Q: A phenylalanine sits on a helix of ribosome-binding factor A from Alphaproteobacteria, with several side chains of an antibody Fv gathered around it. How are changes to this antibody judged?

The target is: MPSSAPSQRQLRVGEQARHALSDVLQREDMRDPALEGAVISVSEVRMSPDLKIATVFVSPLSGDKEAIIAALNRHARYIRGRVSPALRQMKYMPEFRFHLDTSYENFEKIDRILRSPEVARDLGDADDEDDNG

The starting binder is: VH: QVQLVQSGAEVKKPGSSVKVSCKASGYIDDKDLIHWVRQAPGQGLEWMGIINVASGGTYYNQRFKGRVTITADESTSTAYMELSSLRSEDTAVYYCARYDIFTPSLEYWGQGTLVTVSS VL: DIVMTQTPLSLSVTPGQPASISCRSSQSLLLNPDNTLLHWYLQKPGQSPQLLIYKVSNRASGVPDRFSGSGSGTDFTLKISRVEAEDVGVYYCMQTLELPVTFGQGTKLEIK

Backbone model:
Amino acid sequence: MPSSAPSQRQLRVGEQARHALSDVLQREDMRDPALEGAVISVSEVRMSPDLKIATVFVSPLSGDKEAIIAALNRHARYIRGRVSPALRQMKYMPEFRFHLDTSYENFEKIDRILRSPEVARDLGDADDEDDNG
Amino acid sequence: QVQLVQSGAEVKKPGSSVKVSCKASGYIDDKDLIHWVRQAPGQGLEWMGIINVASGGTYYNQRFKGRVTITADESTSTAYMELSSLRSEDTAVYYCARYDIFTPSLEYWGQGTLVTVSS
Amino acid sequence: DIVMTQTPLSLSVTPGQPASISCRSSQSLLLNPDNTLLHWYLQKPGQSPQLLIYKVSNRASGVPDRFSGSGSGTDFTLKISRVEAEDVGVYYCMQTLELPVTFGQGTKLEIK
């Protein structure tokens, strides 16, 4: 993160872009195998000071994270086109650069430890449903 | 905004237990991890344990083996830390702190709860 | 457990002069290429700890730019380019890579 604080305009545009990108990534079929069935969260969008570059931090919940980021960047122009109606008020449509939000990786590592069973309980007979989710 | 408000100071006798509460306000979700950290007078910070408020999963610092229990009530957004078999060495300020997924660090801290153990 | 070692443990600085605090971990704090999970906290007298620097070099919200962090692997440094009176307190490094979470011993900064 650059050392200087972002302007109010950078923050507002970043939030508008985050919302628009979330909608596009939920609805659009980019016809890319790496994105098929992927659940992708847009964590944050950071705008450059001149508003020409939008750095998009994404948190894939599953799948091959490197392949997902590569696919998003391959489709950046398509995504830009699909987002542009939501950002028509801008003088320039920003270029999107997708980066993995790897901070989620730390949470997953820790939470896996917290979910570790103390003792595997063998009931002998399985119920009709899983009561341990 | 996130605020963590802890229960008030307590004076306890050796051998008893103390239970400190930590109520979270603001944004709370299934990724909320609450940590407990203590600080004896004039000493550094000592990590005690962690809970995922949504799942109830916990992990404890082995230095407190068997004496610390961390629980949560998701409906009230409150975490609890109970320390049993108190000793004078347990006199400290007890903090709760909330993990922030983006920094991945302890960004939000409660005000601290002084627990004094004396006969 | 990852041991965090700070030096110095005490630092007395003339206002306007720089200060530097070192933190060494017993093992690498690298999670992945973009994340090294070393953080710095300041505890001002009578207050709760507050996050100062996260992931080695990123300033937390509201932290003045006279604070900077650097380092990699196992060796990390917090620098204050010009110490001010409000910087008095105890500085801690801390890691969130593994449980248990561990802190350095703390470095007490005082004004001469």

A: Every structure and outcome here is a computational prediction, with nothing measured at the bench. Numbering runs sequentially along each chain. Binder residues carry VH or VL, and all others belong to the target.

Q: Is binding enhanced by VH N52→I + VL R59→H?

A: No, it is predicted to diminish. VH N52 hydrogen-bonds to D111, which an isoleucine side chain cannot do, while VL R59 has no steady contact. The lost bond is a plausible cause, but the mutant cannot be placed reliably, so its contacts are unknown.

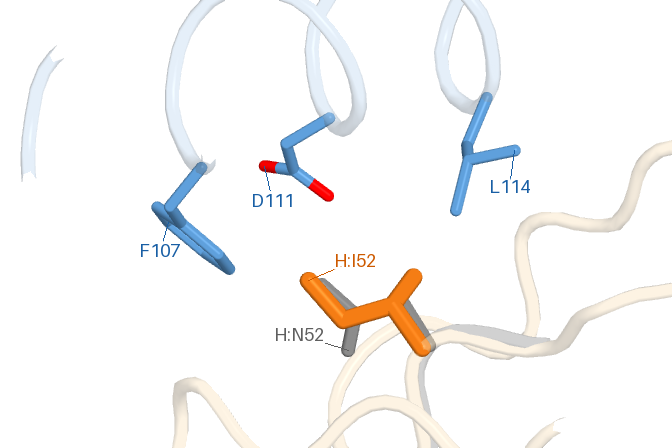
VH N52→I is shown near F107, D111 and L114, with the old side chain gray, the new one orange and target residues blue. Here and below, any dashes link polar atoms that lie close in one sampled model; the text goes by what most predictions agree on, which may be fewer bonds.

Q: Would you expect VH Y99→T + VL L37→N to loosen the binder's hold?

A: Yes, the modelled hold loosens. VH Y99 lies against that phenylalanine, F107, and hydrogen-bonds to its backbone and to N106, which VL L37 also touches. No dependable pose emerges, but threonine is probably too short to do the tyrosine's work.

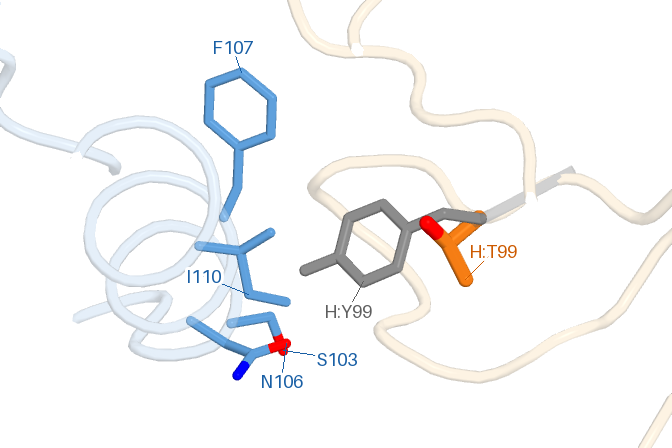
VH Y99→T is shown with S103, N106, F107 and I110.

Q: How does VH N52→Y + VL L97→D change binding?

A: It erodes predicted binding and leaves the pose uncertain. Tyrosine may be too bulky where VH N52 meets D111. VL L97 bonds to K109 through its backbone, which aspartate could also do, so that change's role is unclear.

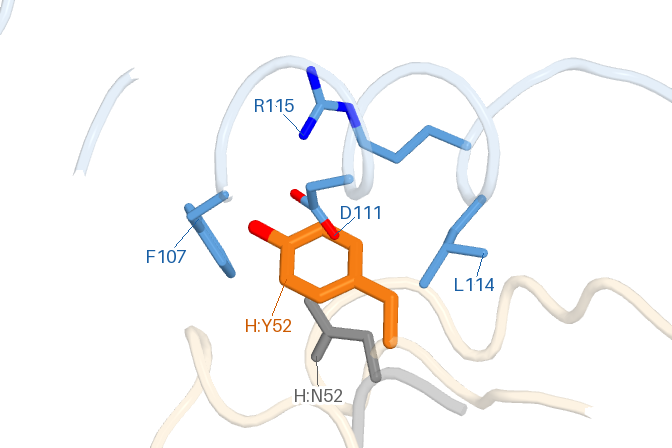
VH N52→Y appears beside F107, D111, L114 and R115.

Q: Does VH A54→S + VH I101→H reduce affinity?

A: No, it raises predicted affinity, and this mutant becomes the running best. VH I101 rests against Y104 and F107. Histidine keeps Y104, trades F107 for S43, and hydrogen-bonds to D101 and, through its backbone, S103. VH Y99 also gains contact with I110. Neither residue at VH 54 makes steady contact, so the histidine is the likelier contributor.

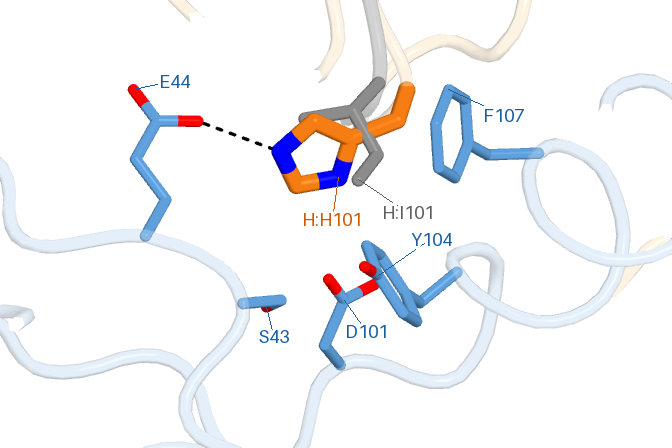
VH I101→H is shown among S43, E44, D101, Y104 and F107.

Q: Might VH L33→N + VL L31→I make that running best a weaker binder?

A: Yes, a weaker one in the prediction. VH L33 nestles against F107 and I110, a greasy patch that probably suits asparagine poorly. VL L31 touches E105 and N106, where different branching could matter. Without a trustworthy pose, both explanations are inferences.

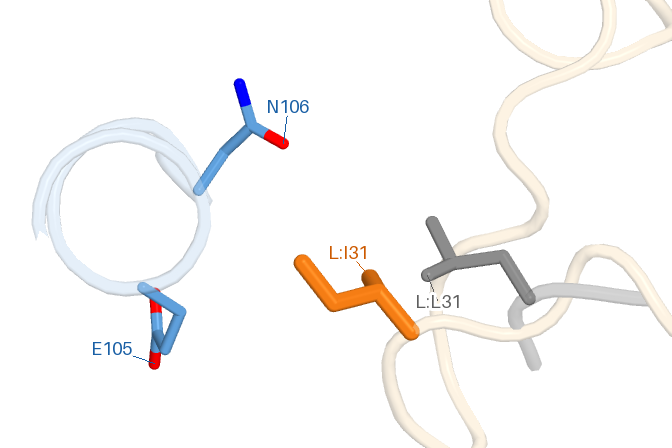
VL L31→I appears beside E105 and N106.

Q: Is VH K31→W + VL D34→N better, worse or equivalent?

A: Worse, as computed. VH K31 lies against Y104 and F107, though near the like-charged R18, and VL D34 touches T102. Tryptophan removes that repulsion but may not fit. The mutant's placement is too uncertain to tell.

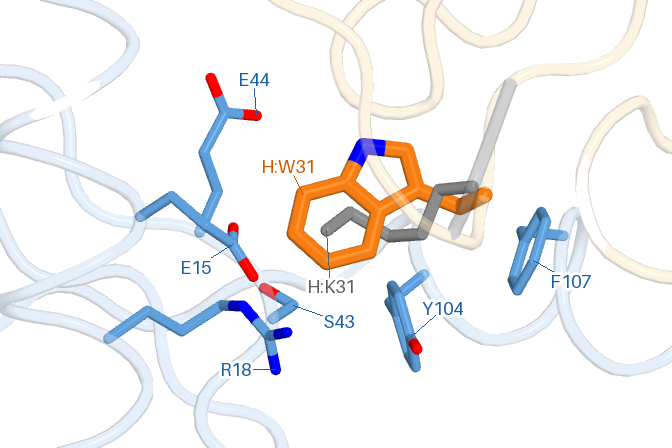
VH K31→W is shown with E15, R18, E44, Y104 and F107.

Q: Does VH F102→P + VL L31→I enhance binding?

A: No, predicted binding diminishes, with no settled pose. VH F102 contacts R46 and F57, and its backbone hydrogen-bonds to S103. Proline removes the aromatic ring and constrains the backbone, plausibly disturbing both. The VL change, beside E105 and N106, may contribute too.

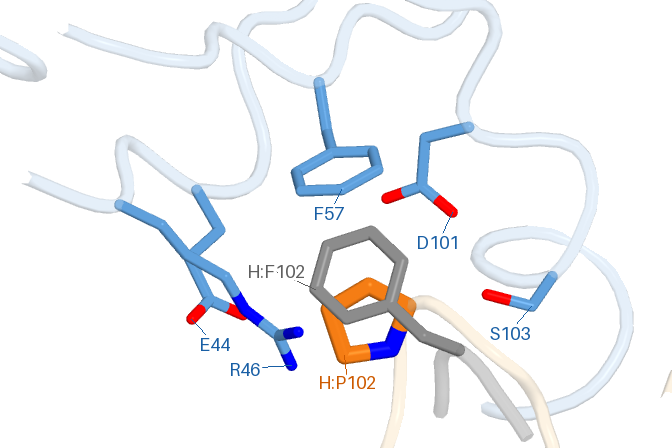
VH F102→P appears among E44, R46, F57, D101 and S103.

Q: Would VH H101→A + VL D34→V loosen the hold?

A: Yes, it is expected to loosen. Alanine cannot reproduce the histidine's bond to D101 and offers little surface to S43 and Y104, while valine alters the side chain touching T102. The new contacts cannot be read with confidence.

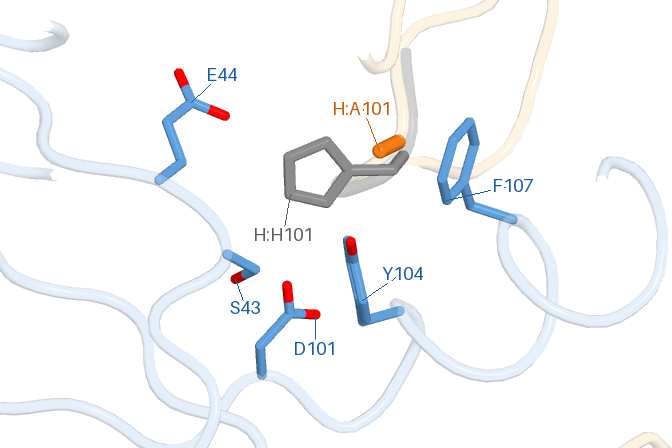
VH H101→A is shown with S43, E44, D101, Y104 and F107.

Q: Briefly, what does VL N32→Y + VL L37→F do to binding?

A: It erodes computed binding. VL N32 hydrogen-bonds to E105 and the T102 backbone, and VL L37 sits against N106. Two larger rings may crowd this polar stretch, though there is no reliable pose to confirm it.

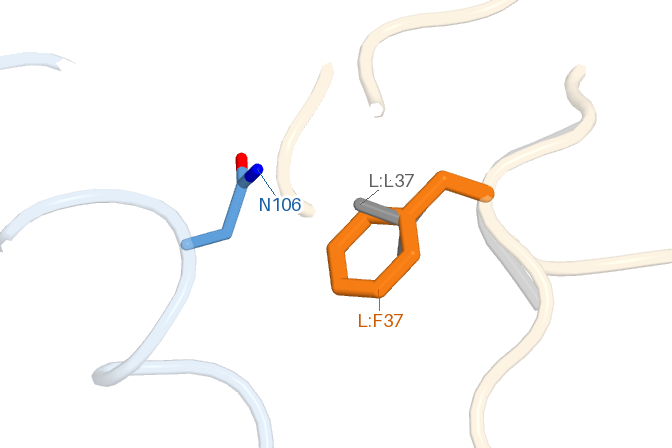
VL L37→F appears next to N106.

Q: Does VL S61→I + VL T96→D reduce affinity?

A: Yes, predicted affinity falls, and the pose is doubtful. VL S61 only grazes S4, and VL T96 bonds to N106 through its backbone. These contacts do not readily explain the loss, although burying a charge near N106 could be costly.

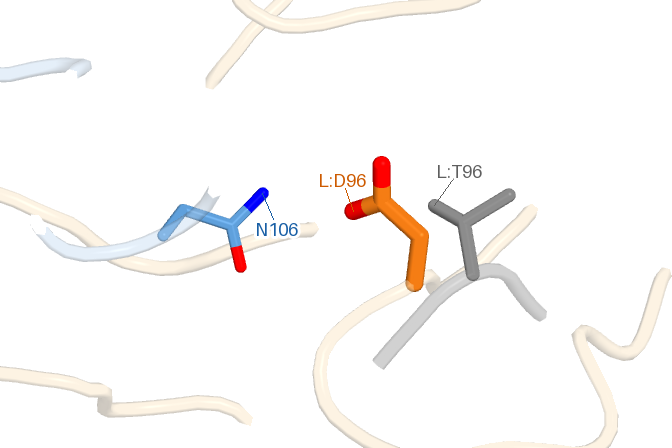
VL T96→D is shown beside N106.

Q: Can you tell me whether VH D100→Y + VH P104→S makes a weaker binder?

A: It is predicted to be far stronger, in fact, and becomes the running best. VH D100 forms a salt bridge with R46 but sits near the negative E44. Tyrosine gives up the bridge and hydrogen-bonds to E44. VH P104 rests on S103 and N106, whereas serine just brushes S103.

The pose shifts: VH H101 settles against S103 and VL L99 against I110, while contacts with R121 and the VH Y99 bond to the F107 backbone disappear. Relieved repulsion and a freer loop are both plausible causes, and neither change is tested alone.

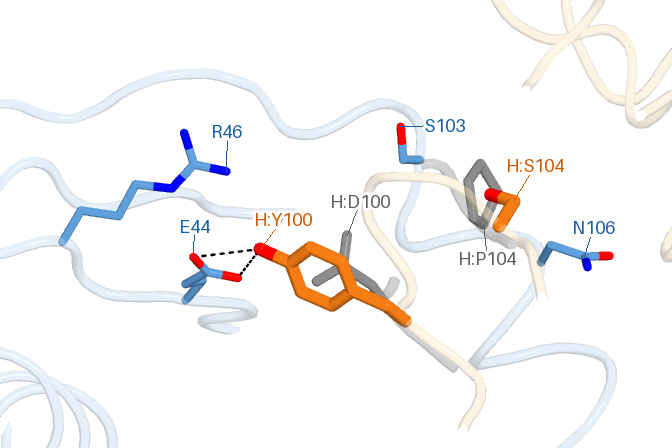
VH D100→Y + VH P104→S is shown with E44, R46, S103 and N106.

Q: How would you rate VH S55→Y + VH T58→A: better, worse or equivalent?

A: About equivalent in the prediction, so the running best stands. VH S55 has no steady contact, while tyrosine hydrogen-bonds to D111 and lies against D111, L114 and R115. VH T58 skims L114, V119 and L123, and alanine skims only the first two. Either the added contacts bring little or the alanine offsets them.

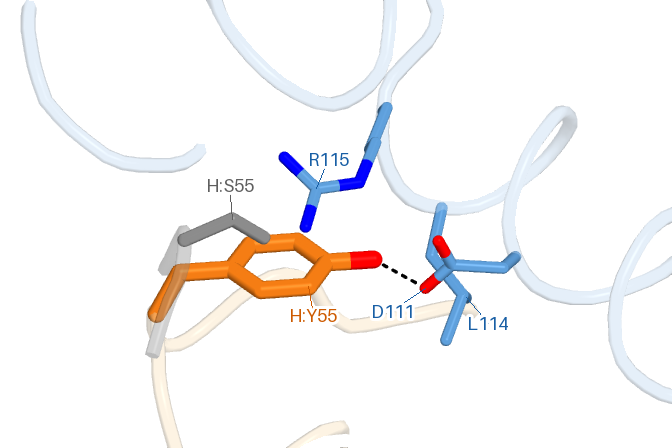
VH S55→Y appears beside D111, L114 and R115.

Q: Is binding enhanced by VH T58→A + VH H101→L?

A: No, it is predicted to diminish greatly. Leucine still touches S103 and Y104 but loses S43 and the D101 bond. The pose shifts, separating VH Y27 from E15 and VH F102 from E44, and breaking the VH D30 salt bridge with R18. Alanine again loses only a glancing contact, so suspicion falls mainly on the leucine.

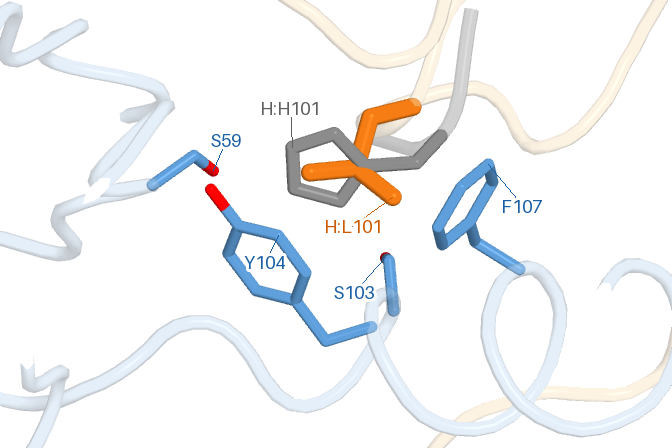
VH H101→L is shown with target S59, S103, Y104 and F107.

Q: Would you expect VH H101→F + VL D34→E to loosen the hold?

A: Yes, the modelled hold loosens sharply. Phenylalanine contacts S43, E44, D101, S103 and Y104, yet its ring cannot hydrogen-bond to D101. Glutamate touches T102 as aspartate does. In the shifted pose, VH Y99 and VH Y100 gain packing, but VH Y100 loses its E44 bond, VH F102 leaves E44 and D101, and VH D29 nears the like-charged E44. Histidine's polarity seems to matter more than ring bulk.

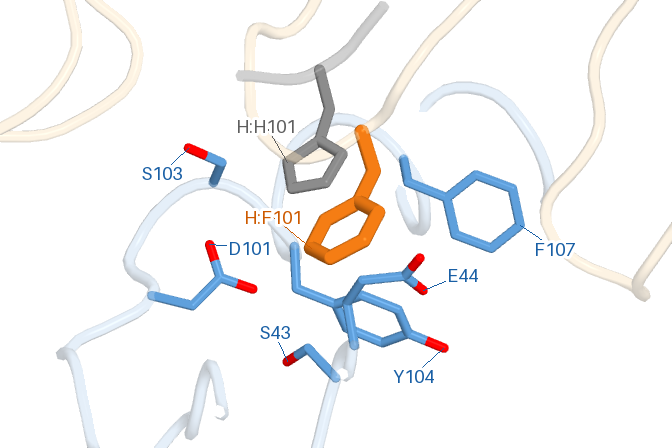
VH H101→F appears among S43, E44, D101, S103, Y104 and F107.

Q: How does VH D29→F + VH S55→Y change binding?

A: It boosts predicted binding, and both changes are kept. VH D29 presses against the similarly negative E15, whereas phenylalanine covers L11 and E15 without that repulsion. VH Y55, unlike serine, reaches D111, L114 and R115, bonding to both the side chain and backbone of D111. VH Y99 gains I110 as VL L99 loses it, and VL N32 and VL N35 each lose a bond to T102. Since the other VH Y55 mutant only breaks even, the phenylalanine may matter more, but it is not isolated.

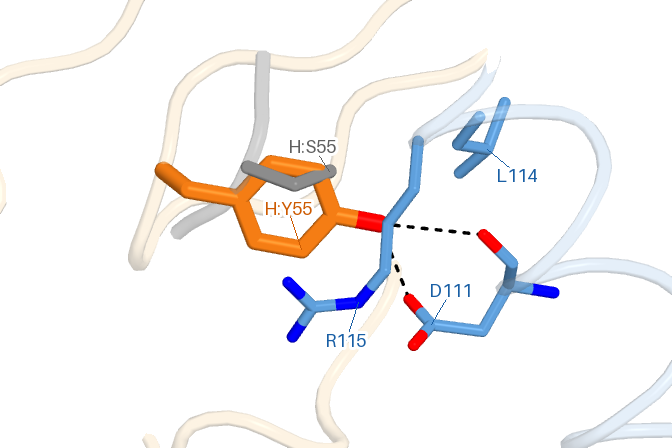
VH S55→Y is shown with D111, L114 and R115.

Q: Which design is best overall?

A: The one carrying VH D29→F + A54→S + S55→Y + D100→Y + I101→H + P104→S, with VL unchanged. It is predicted to bind far better than the start, with a confidently modelled interface.

Its sequence is: VH: QVQLVQSGAEVKKPGSSVKVSCKASGYIFDKDLIHWVRQAPGQGLEWMGIINVSYGGTYYNQRFKGRVTITADESTSTAYMELSSLRSEDTAVYYCARYYHFTSSLEYWGQGTLVTVSS VL: DIVMTQTPLSLSVTPGQPASISCRSSQSLLLNPDNTLLHWYLQKPGQSPQLLIYKVSNRASGVPDRFSGSGSGTDFTLKISRVEAEDVGVYYCMQTLELPVTFGQGTKLEIK

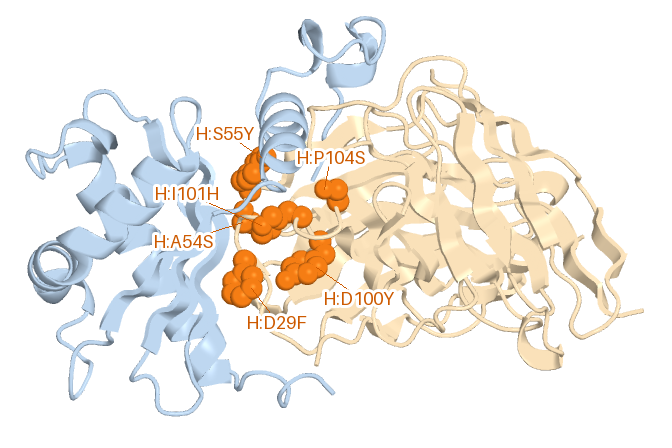
The whole complex shows the target in pale blue, the binder in pale orange and the changed side chains as orange spheres.

Q: What does this target want from a binder?

A: The predictions favor hydrophobic cover for F107 and I110 from VH L33 and VH Y99, and an aromatic VH F102 against R46 and F57. They also favor well-placed hydrogen bonds: VH N52 to D111, VL N32 to E105, and especially VH H101 to D101, where designs with histidine outrank their counterparts with nonpolar side chains.

Near the acidic E15 and E44, the favored designs have uncharged aromatics instead of aspartates at VH 29 and VH 100, with VH Y100 bonding to R46 in the final model. Because the changes come in pairs, single-position lessons remain inferences. Still, the predictions argue against shrinking the side chains around F107, putting proline at VH 102, adding bulk beside N106, or trading the D101 hydrogen bond for more packing.